The target is small ribosomal subunit protein uS10 from the TACK group.

Target sequence: MTEILRIELVSVNPESLEKVSRMFKEIADKMGVRVKGPIPLPTKRLRVTALRNPSGEGTNRYDKYELRIHKRIIDIPNPDERYIRSIMGITLPDDVKISIVLM

Starting nanobody sequence, numbered sequentially rather than by an antibody convention: DVQLQASGGGSVQAGGSLRLSCVASQNIVGIRLFGWYRQVPGSQRERVALIRDQITIIAGSVEGRFTISRDNAKNSIYLQMNNLKPEDSAVYYCRADGNRPYWGQGTQVTVSS

This is the structural model for those sequences.
């Protein structure tokens, strides 16, 4: 039976995302595990308009912010339990969220 | 030693939802890895979901339907089960990995079609 471990990495910081992607790939390389990816997914852009400090002149000034959410997918066919245990032990930056599906 | 009390199981129709709870006897802040497993008679216990810090693992068969979460203030781990199917029927066990693995006693989930 063939299993695939799909790792989805999500961050607003592309440098952190790249660092974590590299860590997952390095662990796989050290263990001789095949890696597919990282595959970039479309960047999600969230726009927020926020009222800046009112000047008191009856005219409101707004700041517009754009939040970019970057995503990567890494697939590992037939994952070894040792690989899973190794990635569960990694120290991760706070700004990267990891979601894993074992298919 | 850590004791785990699992609850929240029951009978529900297909498409329904249940929320399983696992309450620990001790403060769980120092325990980093938790999980939910399930077992039907005659089969091996299978991993449903794991959670450790920012990492979650979910079985593909329940992806998009089940969500694992942790509440340190309540010393609890949860499994939110949505859009339940008859094949989800099983005894669900929670597990915590402290200085050694600890298992809850299980809670039965029965999904009728």
């Amino acid at each position: 039976m063939t299993e695939i471990l799909r790792i989805e990495l999500v961050s607003v910081n592309p440098e952190s995302l790249e660092k974590v992607s590299r860590m997952f790939k390095e662990i796989a390389d050290k263990m001789g595990v095949r890696v597919k990816g990282p595959i970039p997914l479309p960047t999600k852009r969230l726009r927020v308009t926020a009222l800046r400090n009112p000047s008191g002149e009856g005219t409101n000034r707004y700041d517009k912010y754009e939040l970019r959410i970057h995503k990567r997918i890494i697939d590992i066919p037939n994952p070894d339990e040792r690989y899973i245990r190794s990635i569960m032990g990694i120290t991760l930056p706070d700004d990267v969220k990891i979601s894993i599906v074992l298919m | 030693d850590v004791q785990l009390q699992a609850s929240g199981g029951g009978s529900v129709q297909a498409g329904g939802s249940l929320r399983l709870s696992c309450v620990a006897s001790q403060n769980i802040v120092g325990i980093r890895l938790f999980g939910w497993y399930r077992q039907v008679p005659g089969s091996q216990r299978e991993r449903v979901a794991l959670i450790r810090d920012q990492i979650t693992i979910i079985a593909g068969s329940v992806e998009g339907r089940f969500t694992i979460s942790r509440d340190n203030a309540k010393n609890s781990i949860y499994l939110q089960m949505n859009n339940l199917k008859p094949e989800d029927s099983a005894v669900y066990y929670c597990r915590a990995d402290g200085n050694r693995p600890y298992w809850g006693q299980g809670t039965q989930v029965t999904v009728s079609s």

All structures and outcomes here are computed, so each verdict reflects a predicted interface and not a measured affinity.

The first variant changes the nanobody's I to L at position 55, in CDR2, and ranks about level with the starting design. Isoleucine packs against a hydrophobic cluster formed by target M88, L92, I98 and I100. Leucine keeps these contacts except for L92, while binder R52, Q54 and T56 lose hydrogen bonds to the backbone of target M88, P93 and I100, respectively. These losses carry no evident cost, and the starting design remains the baseline.

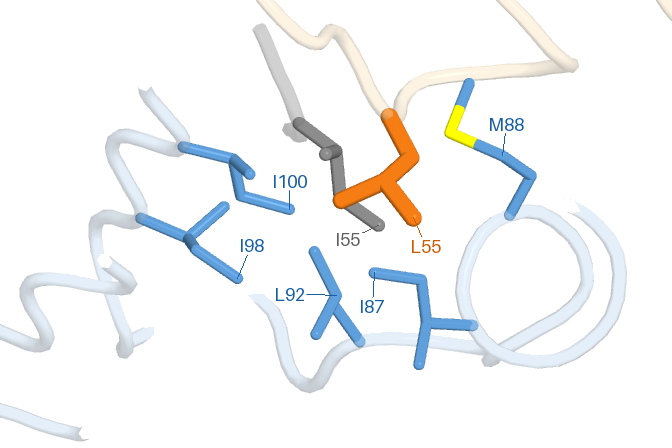
I to L at position 55 beside target I87, M88, L92, I98 and I100, with the old side chain gray, the new one orange and the target's residues blue. Throughout, dashed lines are the polar contacts of just the one model drawn; the description keeps to bonds found in a majority of the models.

Substituting I to M at position 55 is computed to be favorable. Methionine touches the same target residues as isoleucine: M88, L92, I98 and I100. The contacts alone therefore do not explain the gain, though a flexible, unbranched side chain may fit the cluster more closely. M55 enters the baseline.

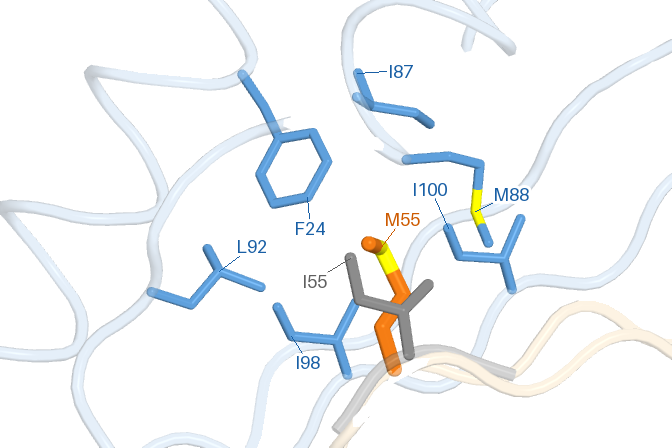
I to M at position 55, with target F24, I87, M88, L92, I98 and I100.

Three CDR2 substitutions, R to H at position 52, T to N at position 56 and A to F at position 59, together rank far worse. In the baseline, binder R52 lies against target M88 and G89 and hydrogen-bonds to the backbone of M88 and I90. Binder T56 pairs its backbone with target I98 and I100, and binder A59 grazes target V101 and L102. The variant cannot be placed reliably on the target. Histidine may lack arginine's reach, but no single substitution can be blamed, and none is kept.

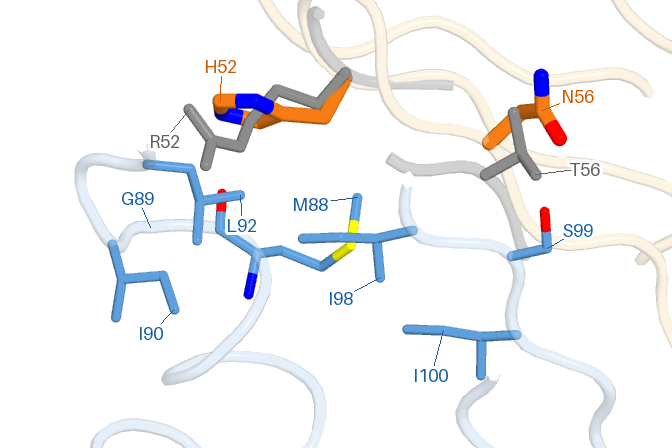
R to H at position 52 and T to N at position 56, laid onto the earlier design's pose, with target M88, G89, I90, L92 and I98 to I100.

With I to L at position 57, also in CDR2, affinity is expected to be greatly enhanced. Isoleucine packs against target M88 and I100, whereas leucine in this model contacts only I100, so the contacts do not account for the gain. Moving the branch point away from the backbone may let the side chain settle more comfortably. L57 is carried forward.

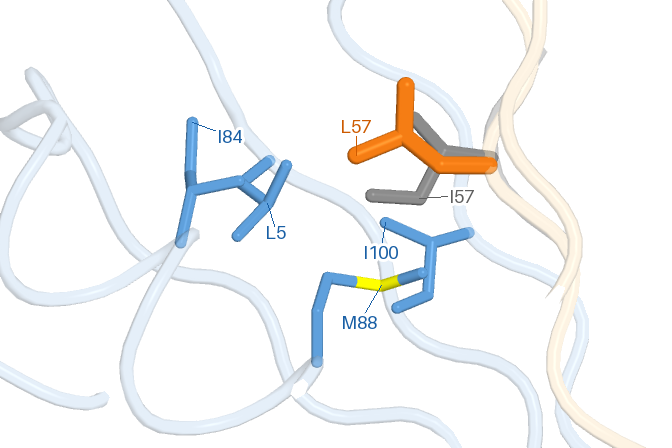
I to L at position 57, with target L5, I84, M88 and I100.

The next variant pairs Q to N at position 54 with I to L at position 58, and it ranks better. Glutamine in this baseline hydrogen-bonds to the backbone of target P93 and rests against target K97. The shorter asparagine gives up K97 and bonds to the backbone of both P93 and V96, keeping the main-chain pairing with target I98. Either residue at position 58 pairs its backbone with target I100 and L102. The added hydrogen bond may help, but the credit cannot be divided, and both substitutions join the baseline.

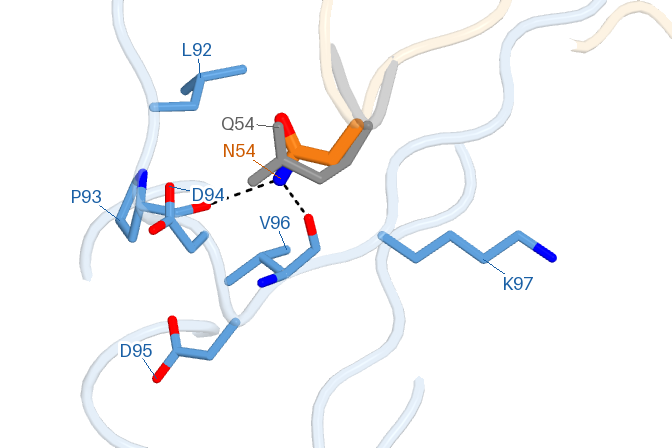
Q to N at position 54, with target L92 to K97.

Combining I to G at position 28, D to E at position 53 and G to A at position 98, one in each CDR, is computed to be favorable. Binder positions 28 and 98 have no lasting contact with the target before or after, and E53 only brushes target L92. Nearby, binder N54 gains a hydrogen bond to the backbone of target D94, while binder R52 stops packing against target G89. The benefit may be indirect, through loop conformation, and cannot be assigned to one substitution. All three are retained.

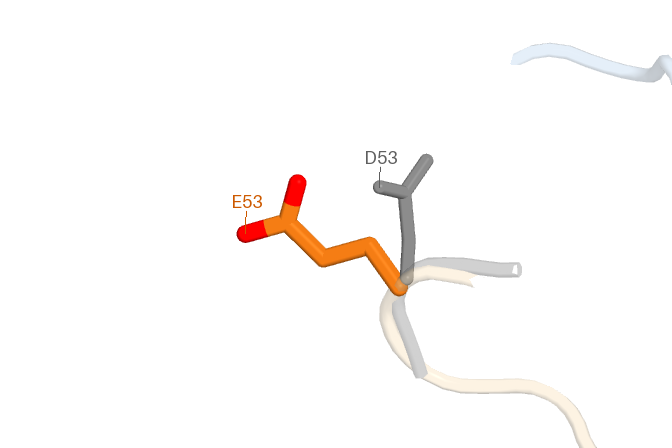
D to E at position 53, with no target residue close enough to be drawn.

A variant with N to Q at position 54, M to I at position 55 and P to V at position 101 is expected to reduce affinity. Glutamine touches target L92 but loses the hydrogen bonds to target D94 and V96. Isoleucine misses target I87, which methionine reaches in this baseline. Binder position 101, in CDR3, stays clear of the target, and binder R52 gains packing and a hydrogen bond at target G89. The earlier advantage of methionine makes its removal a plausible cause, although this variant does not isolate it. The baseline stands.

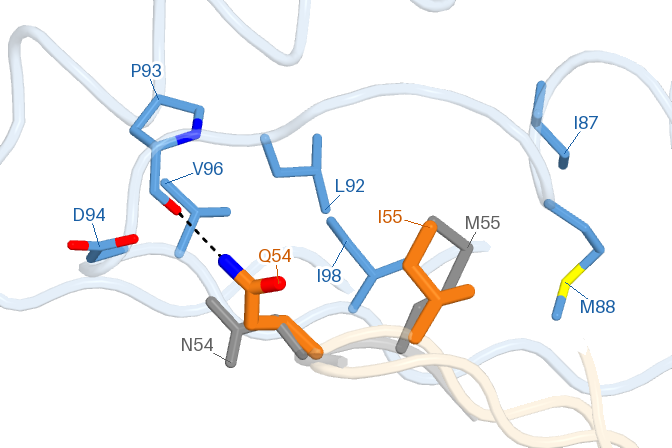
M to I at position 55 and N to Q at position 54, with target I87, M88, L92, P93, D94, V96 and I98.

Changing L to F at position 50, in CDR2, is computed to be strongly unfavorable. Both side chains pack against target M88, but with phenylalanine present, binder R52 loses its own packing on M88 and binder N54 loses its bond to target D94. The rigid ring probably crowds the residues gathered around this methionine. Leucine stays.

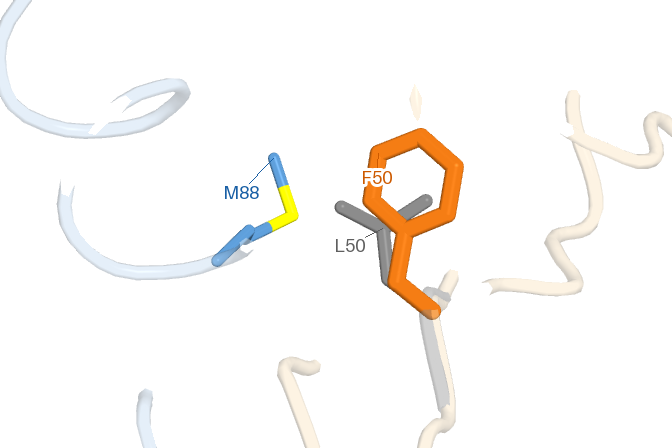
L to F at position 50, with target M88.

On its own, N to Q at position 54 leaves the ranking essentially unchanged. Glutamine keeps the hydrogen bonds to target P93, V96 and I98, replaces the bond to D94 with packing, and also touches L92. Binder L57 loses a contact with target M88 that it makes in this baseline. Either amide appears to suit this target loop, which suggests that position 54 alone did not drive the earlier combined results. The baseline keeps N54.

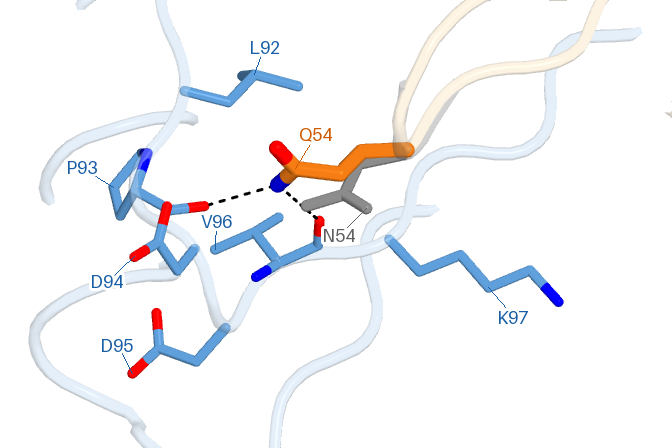
N to Q at position 54, with target L92 to K97.

For L to F at position 33, in CDR1, the predicted effect is neutral. Phenylalanine packs against target M88 as leucine does. Binder R52 gains contact with target L92, while binder N54 loses its bond to target V96 and binder L57 its contact with M88. There seems to be more room for a ring here than at position 50, but no advantage, so L33 remains.

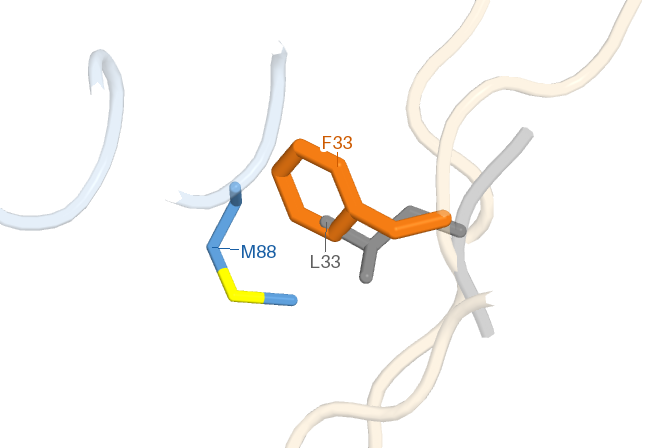
L to F at position 33, with target M88.

Together, L to A at position 33 and R to S at position 52 rank far worse. Alanine no longer reaches target M88. Serine still touches M88 and bonds to its backbone, but loses the bond to target I90. Binder N54 loses its bonds to target D94 and V96, binder L57 leaves M88, and binder E53 approaches the like charge of target D94. New packing of binder N54 on target L92 and binder M55 on target F24 does not compensate. Shortening both side chains probably leaves M88 poorly enclosed, and neither substitution is adopted.

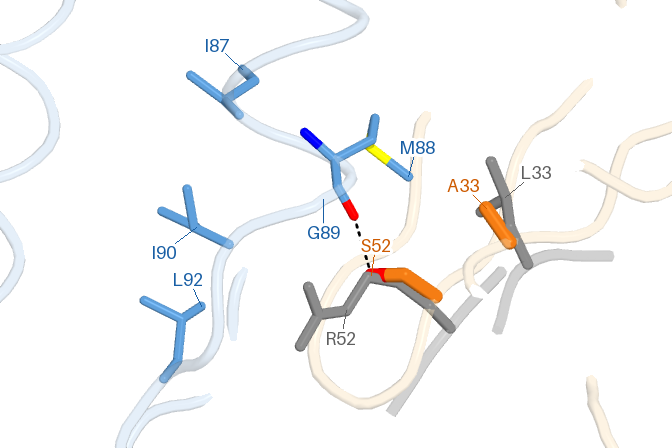
R to S at position 52 and L to A at position 33, with target I87 to I90 and L92.

The combination of L to R at position 50, N to G at position 54 and L to I at position 57 is computed to be unfavorable. Arginine gives up leucine's packing on target M88 and only skims target E81 and I84. Glycine preserves the main-chain pairing with target I98 but has no side chain to bond with P93, D94 and V96. Isoleucine at position 57 keeps leucine's contacts with target M88 and I100, yet reverses an earlier gain. Any of these could contribute, and the baseline is unchanged.

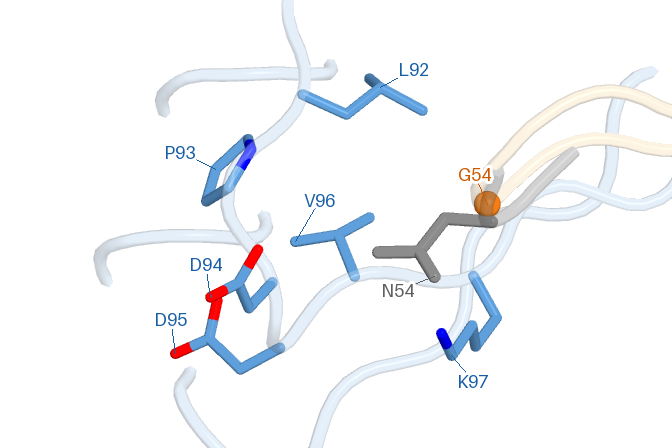
N to G at position 54, with target L92 to K97.

Introducing R to W at position 52, T to I at position 56 and L to W at position 58 is expected to reduce affinity sharply. No dependable bound arrangement emerges. The original residues supply hydrogen bonds to the backbone of target M88 and I90 and much of the pairing with the target strand at I98, I100 and L102. Bulky indoles could disturb either region, but their effects cannot be separated. The variant is set aside.

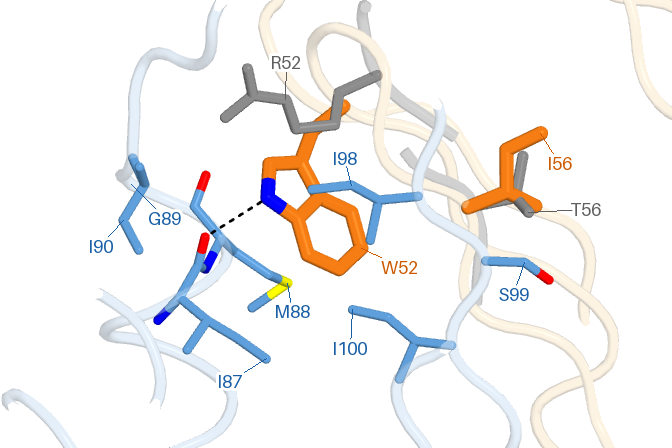
R to W at position 52 and T to I at position 56, with target I87 to I90 and I98 to I100.

The single substitution R to L at position 52 ranks far worse. The modelled complex becomes too uncertain for new contacts to be read. Leucine offers a nonpolar surface, but its side chain cannot make arginine's hydrogen bonds to the backbone of target M88 and I90. A need for a long hydrogen-bond donor would also fit the combined variants bearing histidine, serine or tryptophan here. R52 is kept.

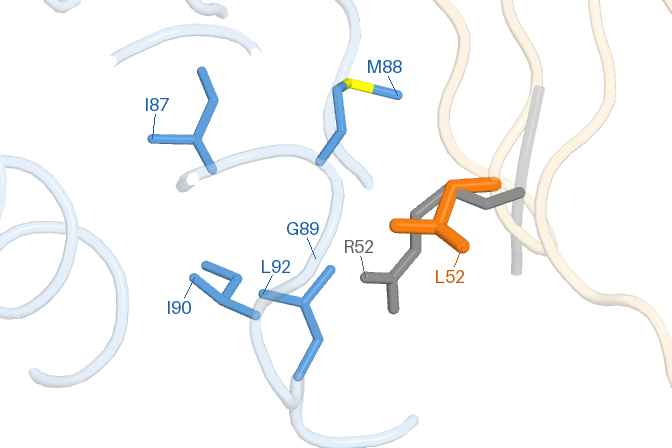
R to L at position 52, laid onto the earlier design's pose, with target I87 to I90 and L92.

A large loss of affinity is predicted for M to W at position 55. Methionine sits among target I87, M88, L92, I98 and I100, whereas the tryptophan variant finds no well-defined position on the target. A site that accepts isoleucine, leucine and methionine is probably too tight for a broad, rigid indole. The baseline retains M55.

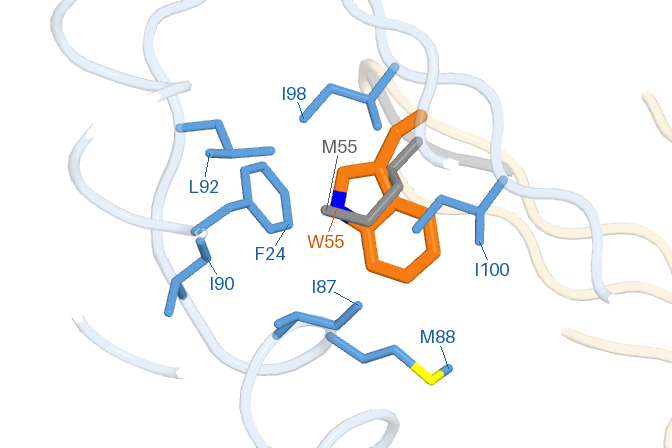
M to W at position 55, with target F24, I87, M88, I90, L92, I98 and I100.

Pairing L to P at position 50 with N to G at position 54 is computed to be highly unfavorable. The substitutions remove the leucine that packs on target M88 and the amide that bonds to target P93, D94 and V96, and the binding mode is left unresolved. Glycine at position 54 appeared earlier in a variant that could still be placed, so distortion of the binder's backbone by proline is a plausible, unproven cause. Neither is carried forward.

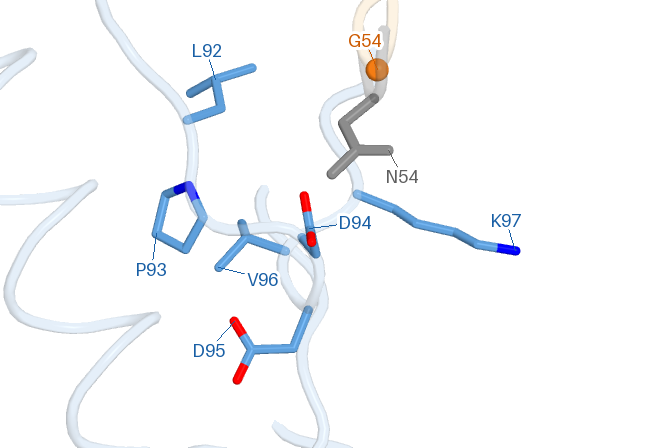
N to G at position 54, with target L92 to K97.

The best design overall is the standing baseline, which carries G28, E53, N54, M55, L57, L58 and A98. It ranks far better than the start, and its interface is predicted with confidence.

Final sequence: DVQLQASGGGSVQAGGSLRLSCVASQNGVGIRLFGWYRQVPGSQRERVALIRENMTLLAGSVEGRFTISRDNAKNSIYLQMNNLKPEDSAVYYCRADANRPYWGQGTQVTVSS

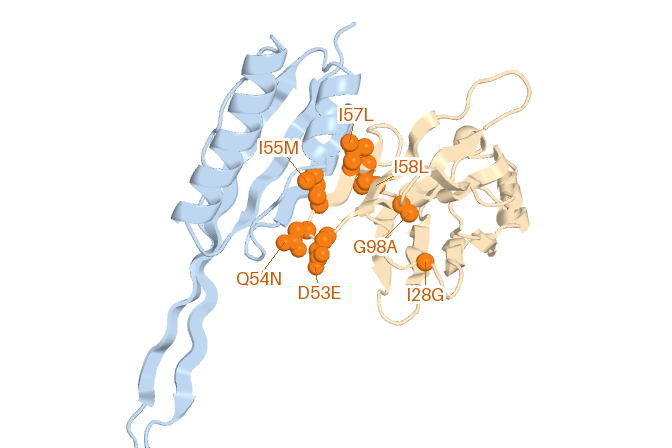
The whole final complex, with the target pale blue, the binder pale orange and the side chains that differ from the start as orange spheres.

The predictions favor a binder that pairs with the target's strand and surrounds target M88. Binder positions 54, 56, 58 and 60 make backbone hydrogen bonds along target I98, I100 and L102. At the hydrophobic cluster, methionine is preferred at binder position 55 and leucine at position 57, while leucine at position 50 and leucine or phenylalanine at position 33 cover M88. Binder position 52 favors arginine, which reaches the backbone of target M88 and I90, and position 54 accepts asparagine or glutamine against the target's P93 to V96 loop. In the framework, binder R47 forms a salt bridge with target E81 and binder E63 packs on target V101, though neither was varied. The models argue against replacing R52, against phenylalanine at position 50 and tryptophan at position 55, and, less certainly because these came in combinations, against alanine at position 33, arginine or proline at position 50 and glycine at position 54.